Engineer: This site offers exposed strand backbone that needs hydrogen-bond partners, beside nonpolar side chains that need cover from water. How does a minibinder supply both? The target is a barstar (barnase inhibitor) domain-containing protein from Saezia sanguinis.

Target: MAQLRLVTLDLQALQTLNDLLDAFALAFEYAEGYSGKNPDSCIDILSGLRFPEQGMTRAHLAEDESILLRAIHMGEASNTIRQWLCTIVAAVNSRAGEMEQAPLIYLLLTE

Starting binder: MEEMEIVIDGKKYLFRPNEELIKEIESDDLTFKAYIATDDDGKEYYVIEVYNKNGILVQVFLKEK

Computed backbone of the complex, before any changes:
């Protein structure tokens, strides 16, 4: 049984990769000095959500907790946003699975 | 997939698959598993699980039916 924390992003409001990366930084309260301004950095920071000792975010997840990411307007988002969102989510979930942990992010698609 | 618990506005929801597996498709080193799940209020969701070539669950998509 997974414990889920709801986070909502409106994908229609995002135009560029940087917009998506900034939305993650805001939603997950990146710590001072962590900007997440490229996909690799974003993946590293998000993967640290279950490891508060790394100090990359002020928001933290328990080890058995995952994000339920409610992606509003997925069908109206640009291909760039859809592809990068899925790429980032797959990367963080792959790292979690390699550590035999539950997926970090589940995607809830709404209009 | 085990029960999935969601808390929204302090209310707990449990998702239970109605059917164990509707369809499994292999394409380009990915495996897709699709089924319908129901929460405690009887609301149904389409669920798609995506596994990579190493068997790791890398995507879970949910959409209200």
């Amino acid at each position: 049984m997974a414990q889920l924390r709801l986070v909502t992003l409106d994908l229609q409001a995002l135009q560029t990769l940087n917009d998506l990366l900034d939305a993650f930084a805001l939603a997950f309260e990146y710590a001072e000095g962590y900007s997440g301004k490229n996909p690799d950095s974003c993946i590293d920071i998000l993967s640290g959500l279950r490891f508060p000792e790394q100090g990359m975010t002020r928001a933290h997840l328990a080890e058995d907790e995952s994000i339920l990411l409610r992606a509003i307007h997925m069908g109206e988002a640009s291909n760039t946003i859809r592809q990068w969102l899925c790429t980032i989510v797959a990367a963080v979930n792959s790292r979690a699975g390699e550590m035999e942990q539950a997926p970090l992010i589940y995607l809830l698609l709404t209009e | 997939m085990e029960e999935m618990e969601i808390v929204i506005d302090g209310k707990k929801y449990l998702f239970r698959p109605n059917e164990e597996l509707i369809k499994e498709i292999e394409s380009d080193d990915l495996t897709f598993k699709a089924y319908i799940a129901t929460d405690d209020d009887g609301k149904e969701y389409y669920v798609i699980e995506v596994y990579n070539k190493n068997g790791i669950l890398v995507q879970v998509f949910l959409k209200e039916k």

Analyst: Every structure and binding effect here is a prediction, with no binder made or assayed. Binder strand 1 pairs with the target's N-terminal strand. Strand 6 pairs with target L107 and L109 and lies against the helix carrying C86 and A90.

Engineer: The first round changes the binder by I56→L, L57→S, Q59→R and F61→Q. What happens?

Analyst: It scores far below the parent sequence and is dropped. Originally, I56 meets target G97 and E98, L57 meets P103, Q59 meets C86 and A90, and F61 meets C86 and L107. The variant cannot be placed reliably. Lost nonpolar surface is a plausible cause, though no single mutation can be blamed.

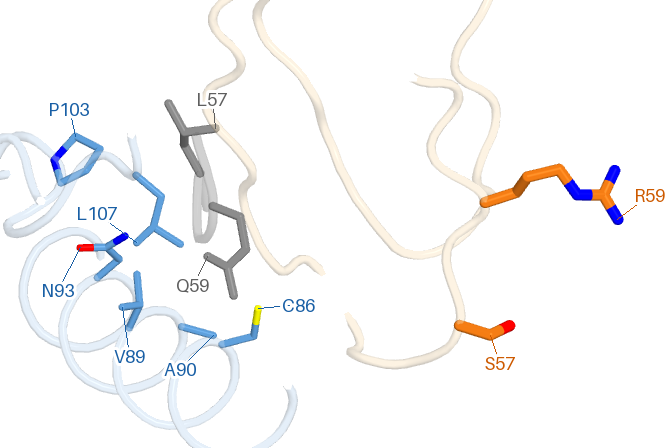
Q59→R and L57→S, overlaid on the earlier pose near target C86, A90 and P103, with old side chains gray, new ones orange and target residues blue. Throughout, dashed lines are the polar contacts of just the one model drawn; the discussion ignores those that don't recur across predictions.

Engineer: What about V58→I with Q59→L?

Analyst: Predicted binding is improved, and both enter the parent sequence. I58 keeps valine's contacts with target A90 and S94 and the backbone hydrogen bond to N93. L59 gives up glutamine's hydrogen bond to the target C86 backbone but packs against C86, V89 and A90, while binder F61 gains target L109. This helix face seems to suit hydrocarbon, although the mutations share the credit.

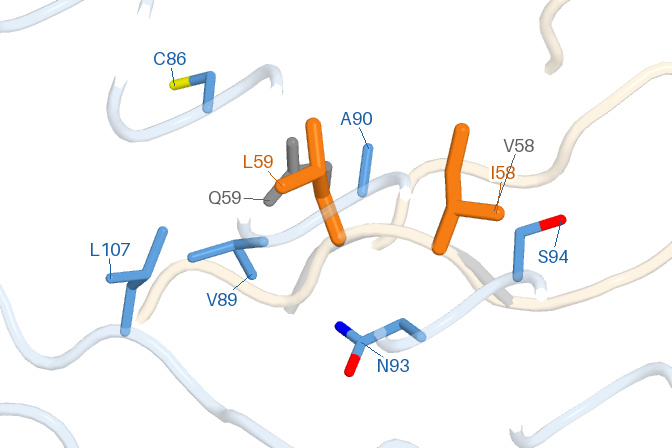
Q59→L and V58→I beside target C86, V89, A90 and S94.

Engineer: And E3→D with V60→I?

Analyst: The pair is predicted to be neutral and is not kept. Neither acid at binder position 3 holds a target contact. I60 retains valine's packing on target Y106 and backbone pairing with L107, and also reaches P103, without evident benefit.

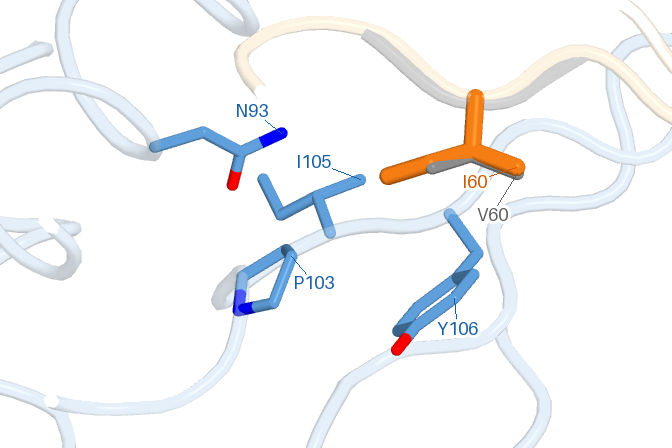
V60→I near target P103 and Y106.

Engineer: How do V7→E, I22→L, L57→P and F61→I fare?

Analyst: They are computed to be unfavorable, so the parent sequence stands. Binder position 7 loses a faint touch on target L4, position 22 stays off the interface, and proline meets target P103 as leucine does. I61 keeps target L107 and L109 but loses C86, so the ring's longer reach may matter.

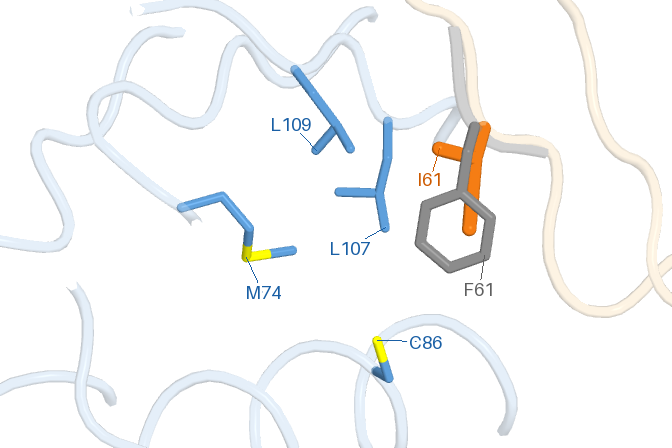
F61→I near target C86, L107 and L109.

Engineer: Suppose V60→I comes with E49→R?

Analyst: Predicted binding is essentially unchanged, and neither is adopted. The reversed charge has no steady target partner, and I60 again adds target P103. Binder E3 and V7 gain backbone bonds to target A2 and L4, while binder Y45 loses target L108.

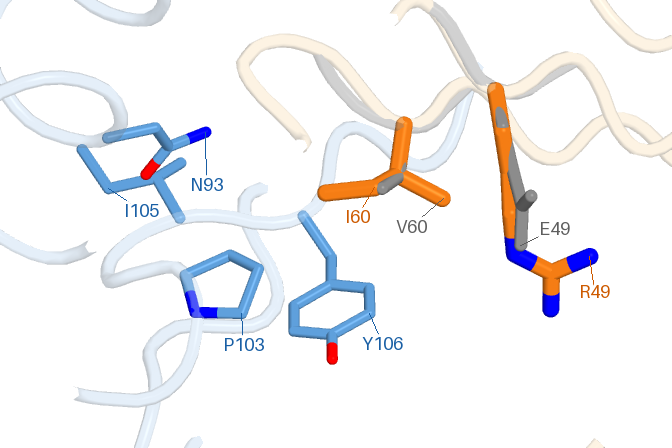
V60→I and E49→R, with target P103 and Y106.

Engineer: And V60→I with Y35→I?

Analyst: This scores level with the parent sequence, which stays. Binder position 35 is off the interface before and after. I60's added contact with target P103 again brings no apparent gain.

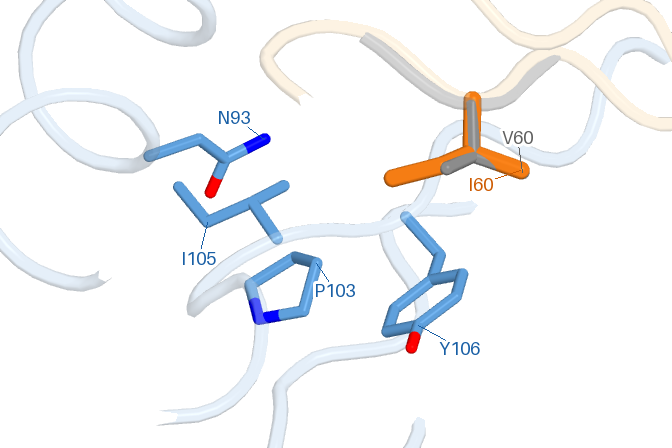
V60→I alongside target N93, P103 and Y106.

Engineer: What comes of I6→V, V7→E, L14→V and V60→I?

Analyst: The set is predicted to be beneficial, and all four carry forward. V6 touches target L4 and L68, where the parent sequence's isoleucine meets only L4. Position 7 still grazes target L4, V14 newly brushes M1, and I60 adds P103. Binder E2 and E3 also settle against target A2 and M1. Since V60→I changes little in earlier combinations, the gain may come from a better-seated strand 1.

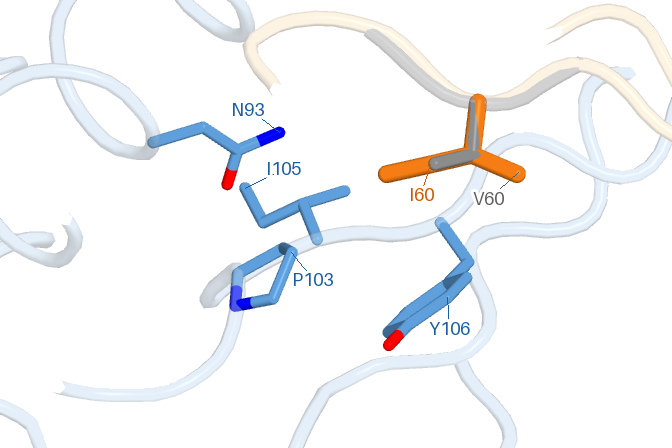
V60→I with target P103, I105 and Y106.

Engineer: Next come E3→L, M4→Y, E5→F and L59→Q.

Analyst: Predicted binding is sharply reduced, and the set is discarded. Binder positions 3 and 5 lose their hydrogen bonds to the target's N-terminal strand. Y4 meets target M1 and A2 instead of methionine's L4 and Y106. Q59 regains its bond to target C86 but loses V89. The bulky rings may upset strand pairing, though both halves of the interface change at once.

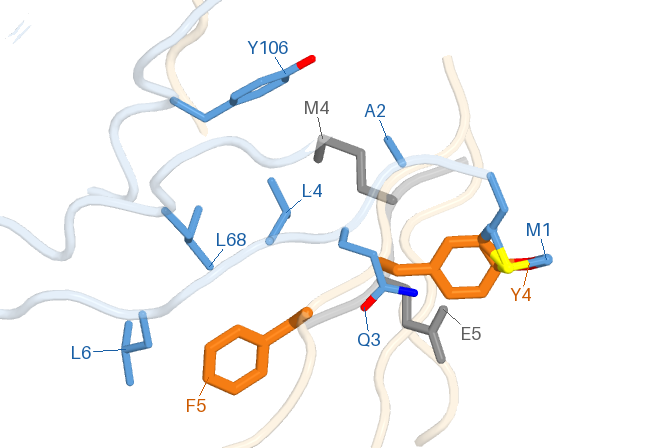
E5→F and M4→Y near target M1, A2, Q3, L4 and Y106.

Engineer: What do L59→I and F61→M do?

Analyst: They are computed to be neutral and are left out. I59 covers target C86, V89 and A90 just as leucine does. M61 keeps target L107 but loses C86 and L109, so losing the ring's contact with C86 is not always costly.

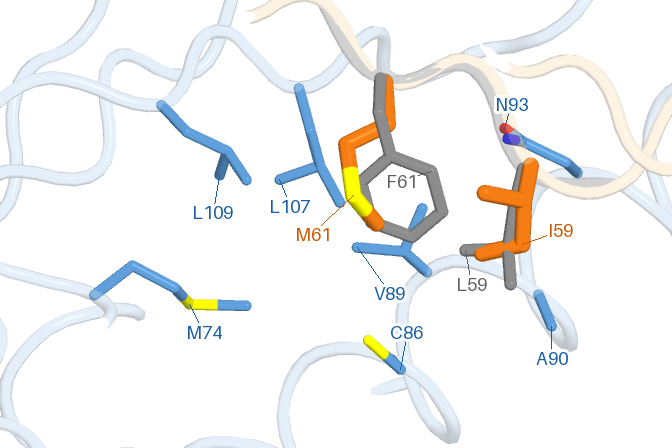
L59→I and F61→M near target C86, V89, A90 and L107.

Engineer: And the reversions V6→I and I58→V?

Analyst: They score below the parent sequence, which keeps V6 and I58. I6 adds target L6 to L4 and L68, and V58 has the same partners as isoleucine, while binder E3 loses target M1. These contacts do not clearly explain the drop.

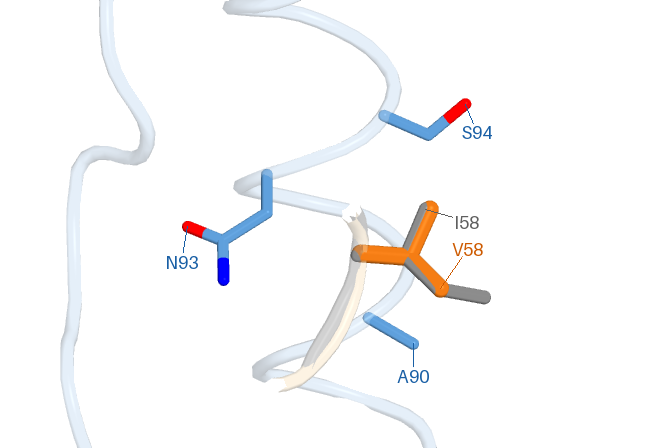
I58→V beside target A90, N93 and S94.

Engineer: How about E3→L with E7→F?

Analyst: That round is predicted to be deleterious and is set aside. L3 loses glutamate's packing on target M1 and backbone bond with A2, while F7 only skims target Q3 and L4. Binder E2 and M4 lose contacts too, suggesting that the added hydrophobic residues loosen this end of the strand.

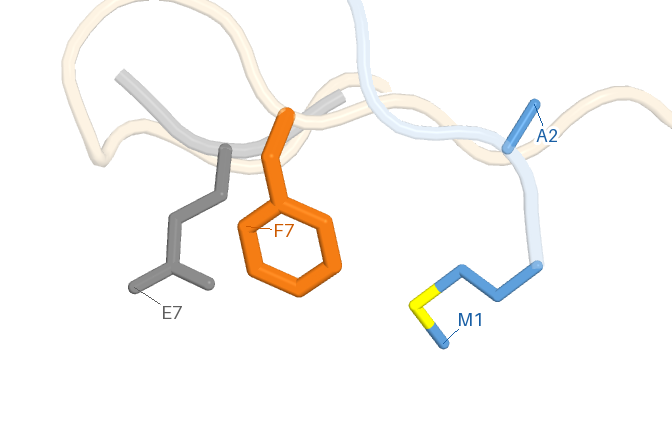
E7→F, with the old binder overlaid on the new pose, and target M1 and A2.

Engineer: Then D40→S and I48→L?

Analyst: The variant scores above the parent sequence and replaces it. Neither position, in a binder loop and strand 5 respectively, contacts the target steadily before or after. An effect on the binder's own fold is possible, but the contacts offer no explanation.

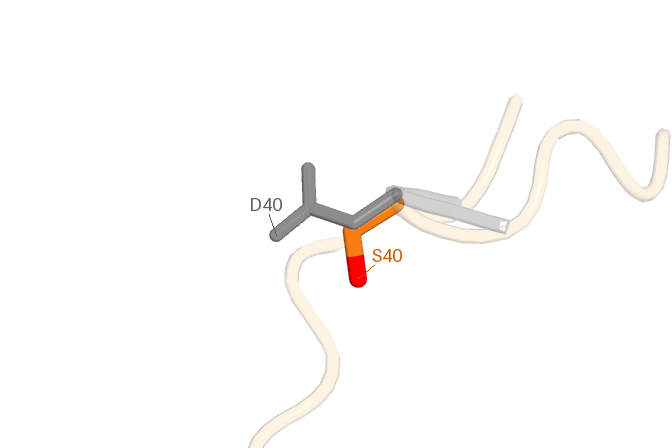
D40→S, with no target residue near enough to draw.

Engineer: What follows from N18→S and L57→P?

Analyst: The pair is computed to be favorable, and both are kept. Binder position 18 remains off the interface, P57 takes over leucine's contact with target P103, and binder F15 gains target L4 and L68. Proline might steady the loop before strand 6, but it also appears in an earlier unfavorable set, so its contribution is uncertain.

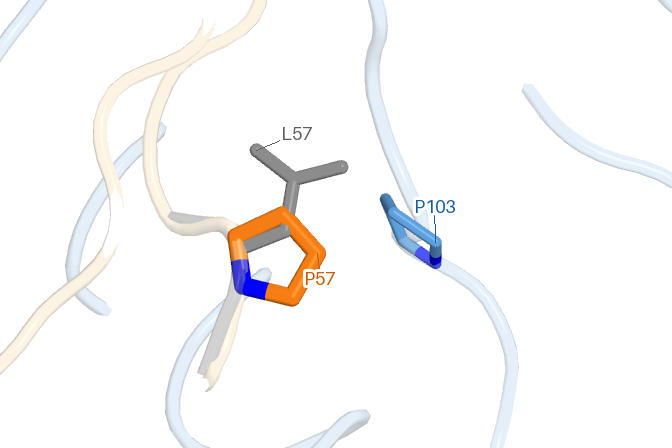
L57→P next to target P103.

Engineer: And A34→L with Y35→I?

Analyst: Predicted binding is about unchanged, so the parent sequence remains. Old and new side chains at these strand 4 positions all lack steady target contact.

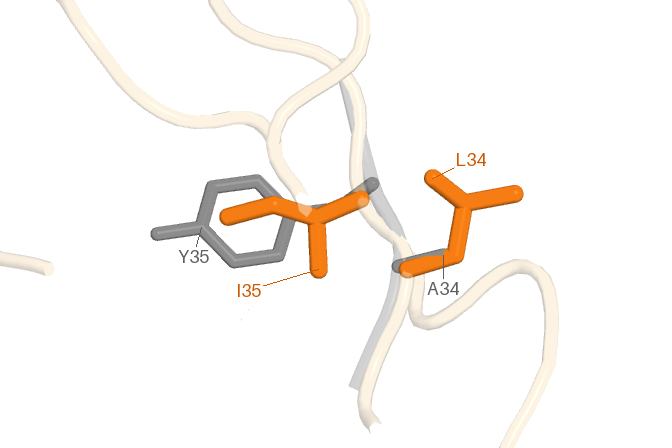
A34→L and Y35→I, with no target residue within drawing range.

Engineer: What about F15→I, F61→Y, K63→R and E64→K?

Analyst: Together they are predicted to be neutral, and none is retained. I15 loses target L4 and L68, suggesting that this packing is dispensable. Y61 preserves the ring's contacts with target C86, L107 and L109. Binder positions 63 and 64 still only brush target L109, and 63 loses a faint touch on E111.

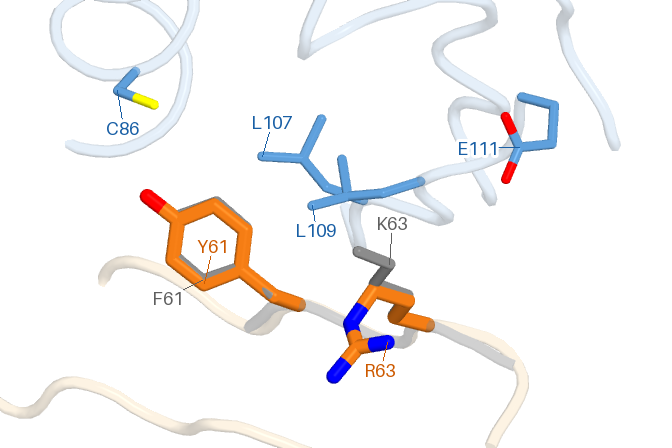
F61→Y and K63→R near target C86, L107, L109 and E111.

Engineer: How do E5→Y, V6→I, P57→L and L59→A compare?

Analyst: Predicted binding is reduced, and they are not carried forward. Y5 keeps glutamate's hydrogen bonds, I6 adds target L6, and L57 still meets target P103. A59 loses target C86, V89 and A90 and merely grazes N93. Uncovering that helix patch is a likely cost, though binder E2, E3 and I8 lose contacts as well.

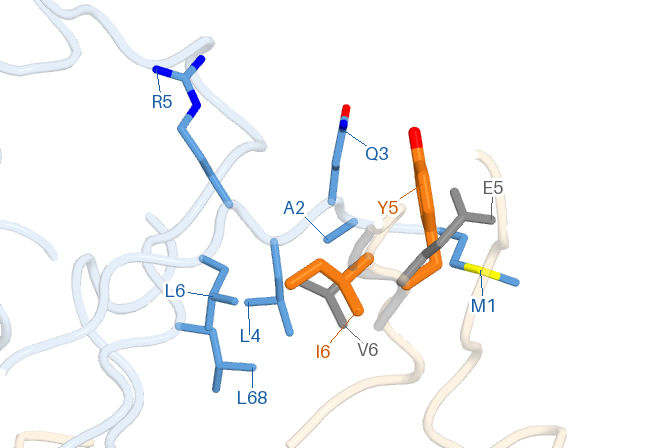
E5→Y and V6→I near target A2, Q3, L4, L6 and L68.

Engineer: Which design is best overall?

Analyst: The one formed when N18→S and L57→P join the parent sequence. It scores far above the start, with a confidently predicted interface.

Final binder: MEEMEVEIDGKKYVFRPSEELIKEIESDDLTFKAYIATDSDGKEYYVLEVYNKNGIPILIFLKEK

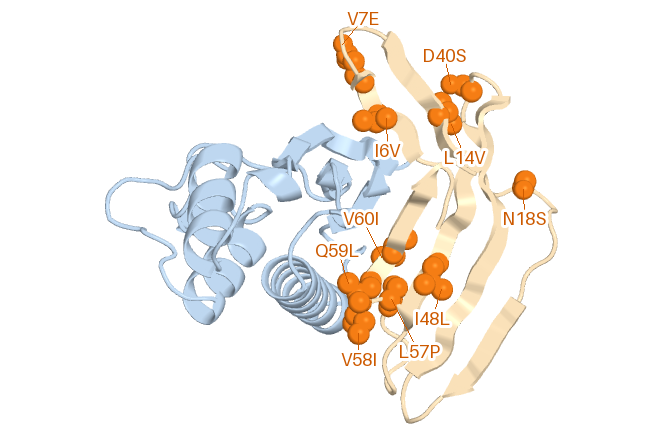
The final complex, with the target pale blue, the binder pale orange and side chains that differ from the start as orange spheres.

Engineer: So what does this target want?

Analyst: The predictions favor backbone pairing on two fronts: binder E3 and E5 with target A2 and L4, and binder I60 and L62 with target L107 and L109. Nonpolar side chains cover the surrounding surface. The favored binder has isoleucine at 58 and leucine or isoleucine at 59 against the helix, methionine at 4 against target L4 and Y106, and valine at 6 against L4 and L68. Position 60 accepts valine or isoleucine, position 61 accepts phenylalanine, tyrosine or methionine, and binder I56 and P57 cover target G97, E98 and P103.

Since the mutations come in groups, the cautions are tentative. The predictions weigh against polar or tiny residues at binder 59, polar replacements at 57 and 61, and leucine at 3 combined with new aromatic rings along strand 1. Extra contacts alone do not ensure better predicted binding.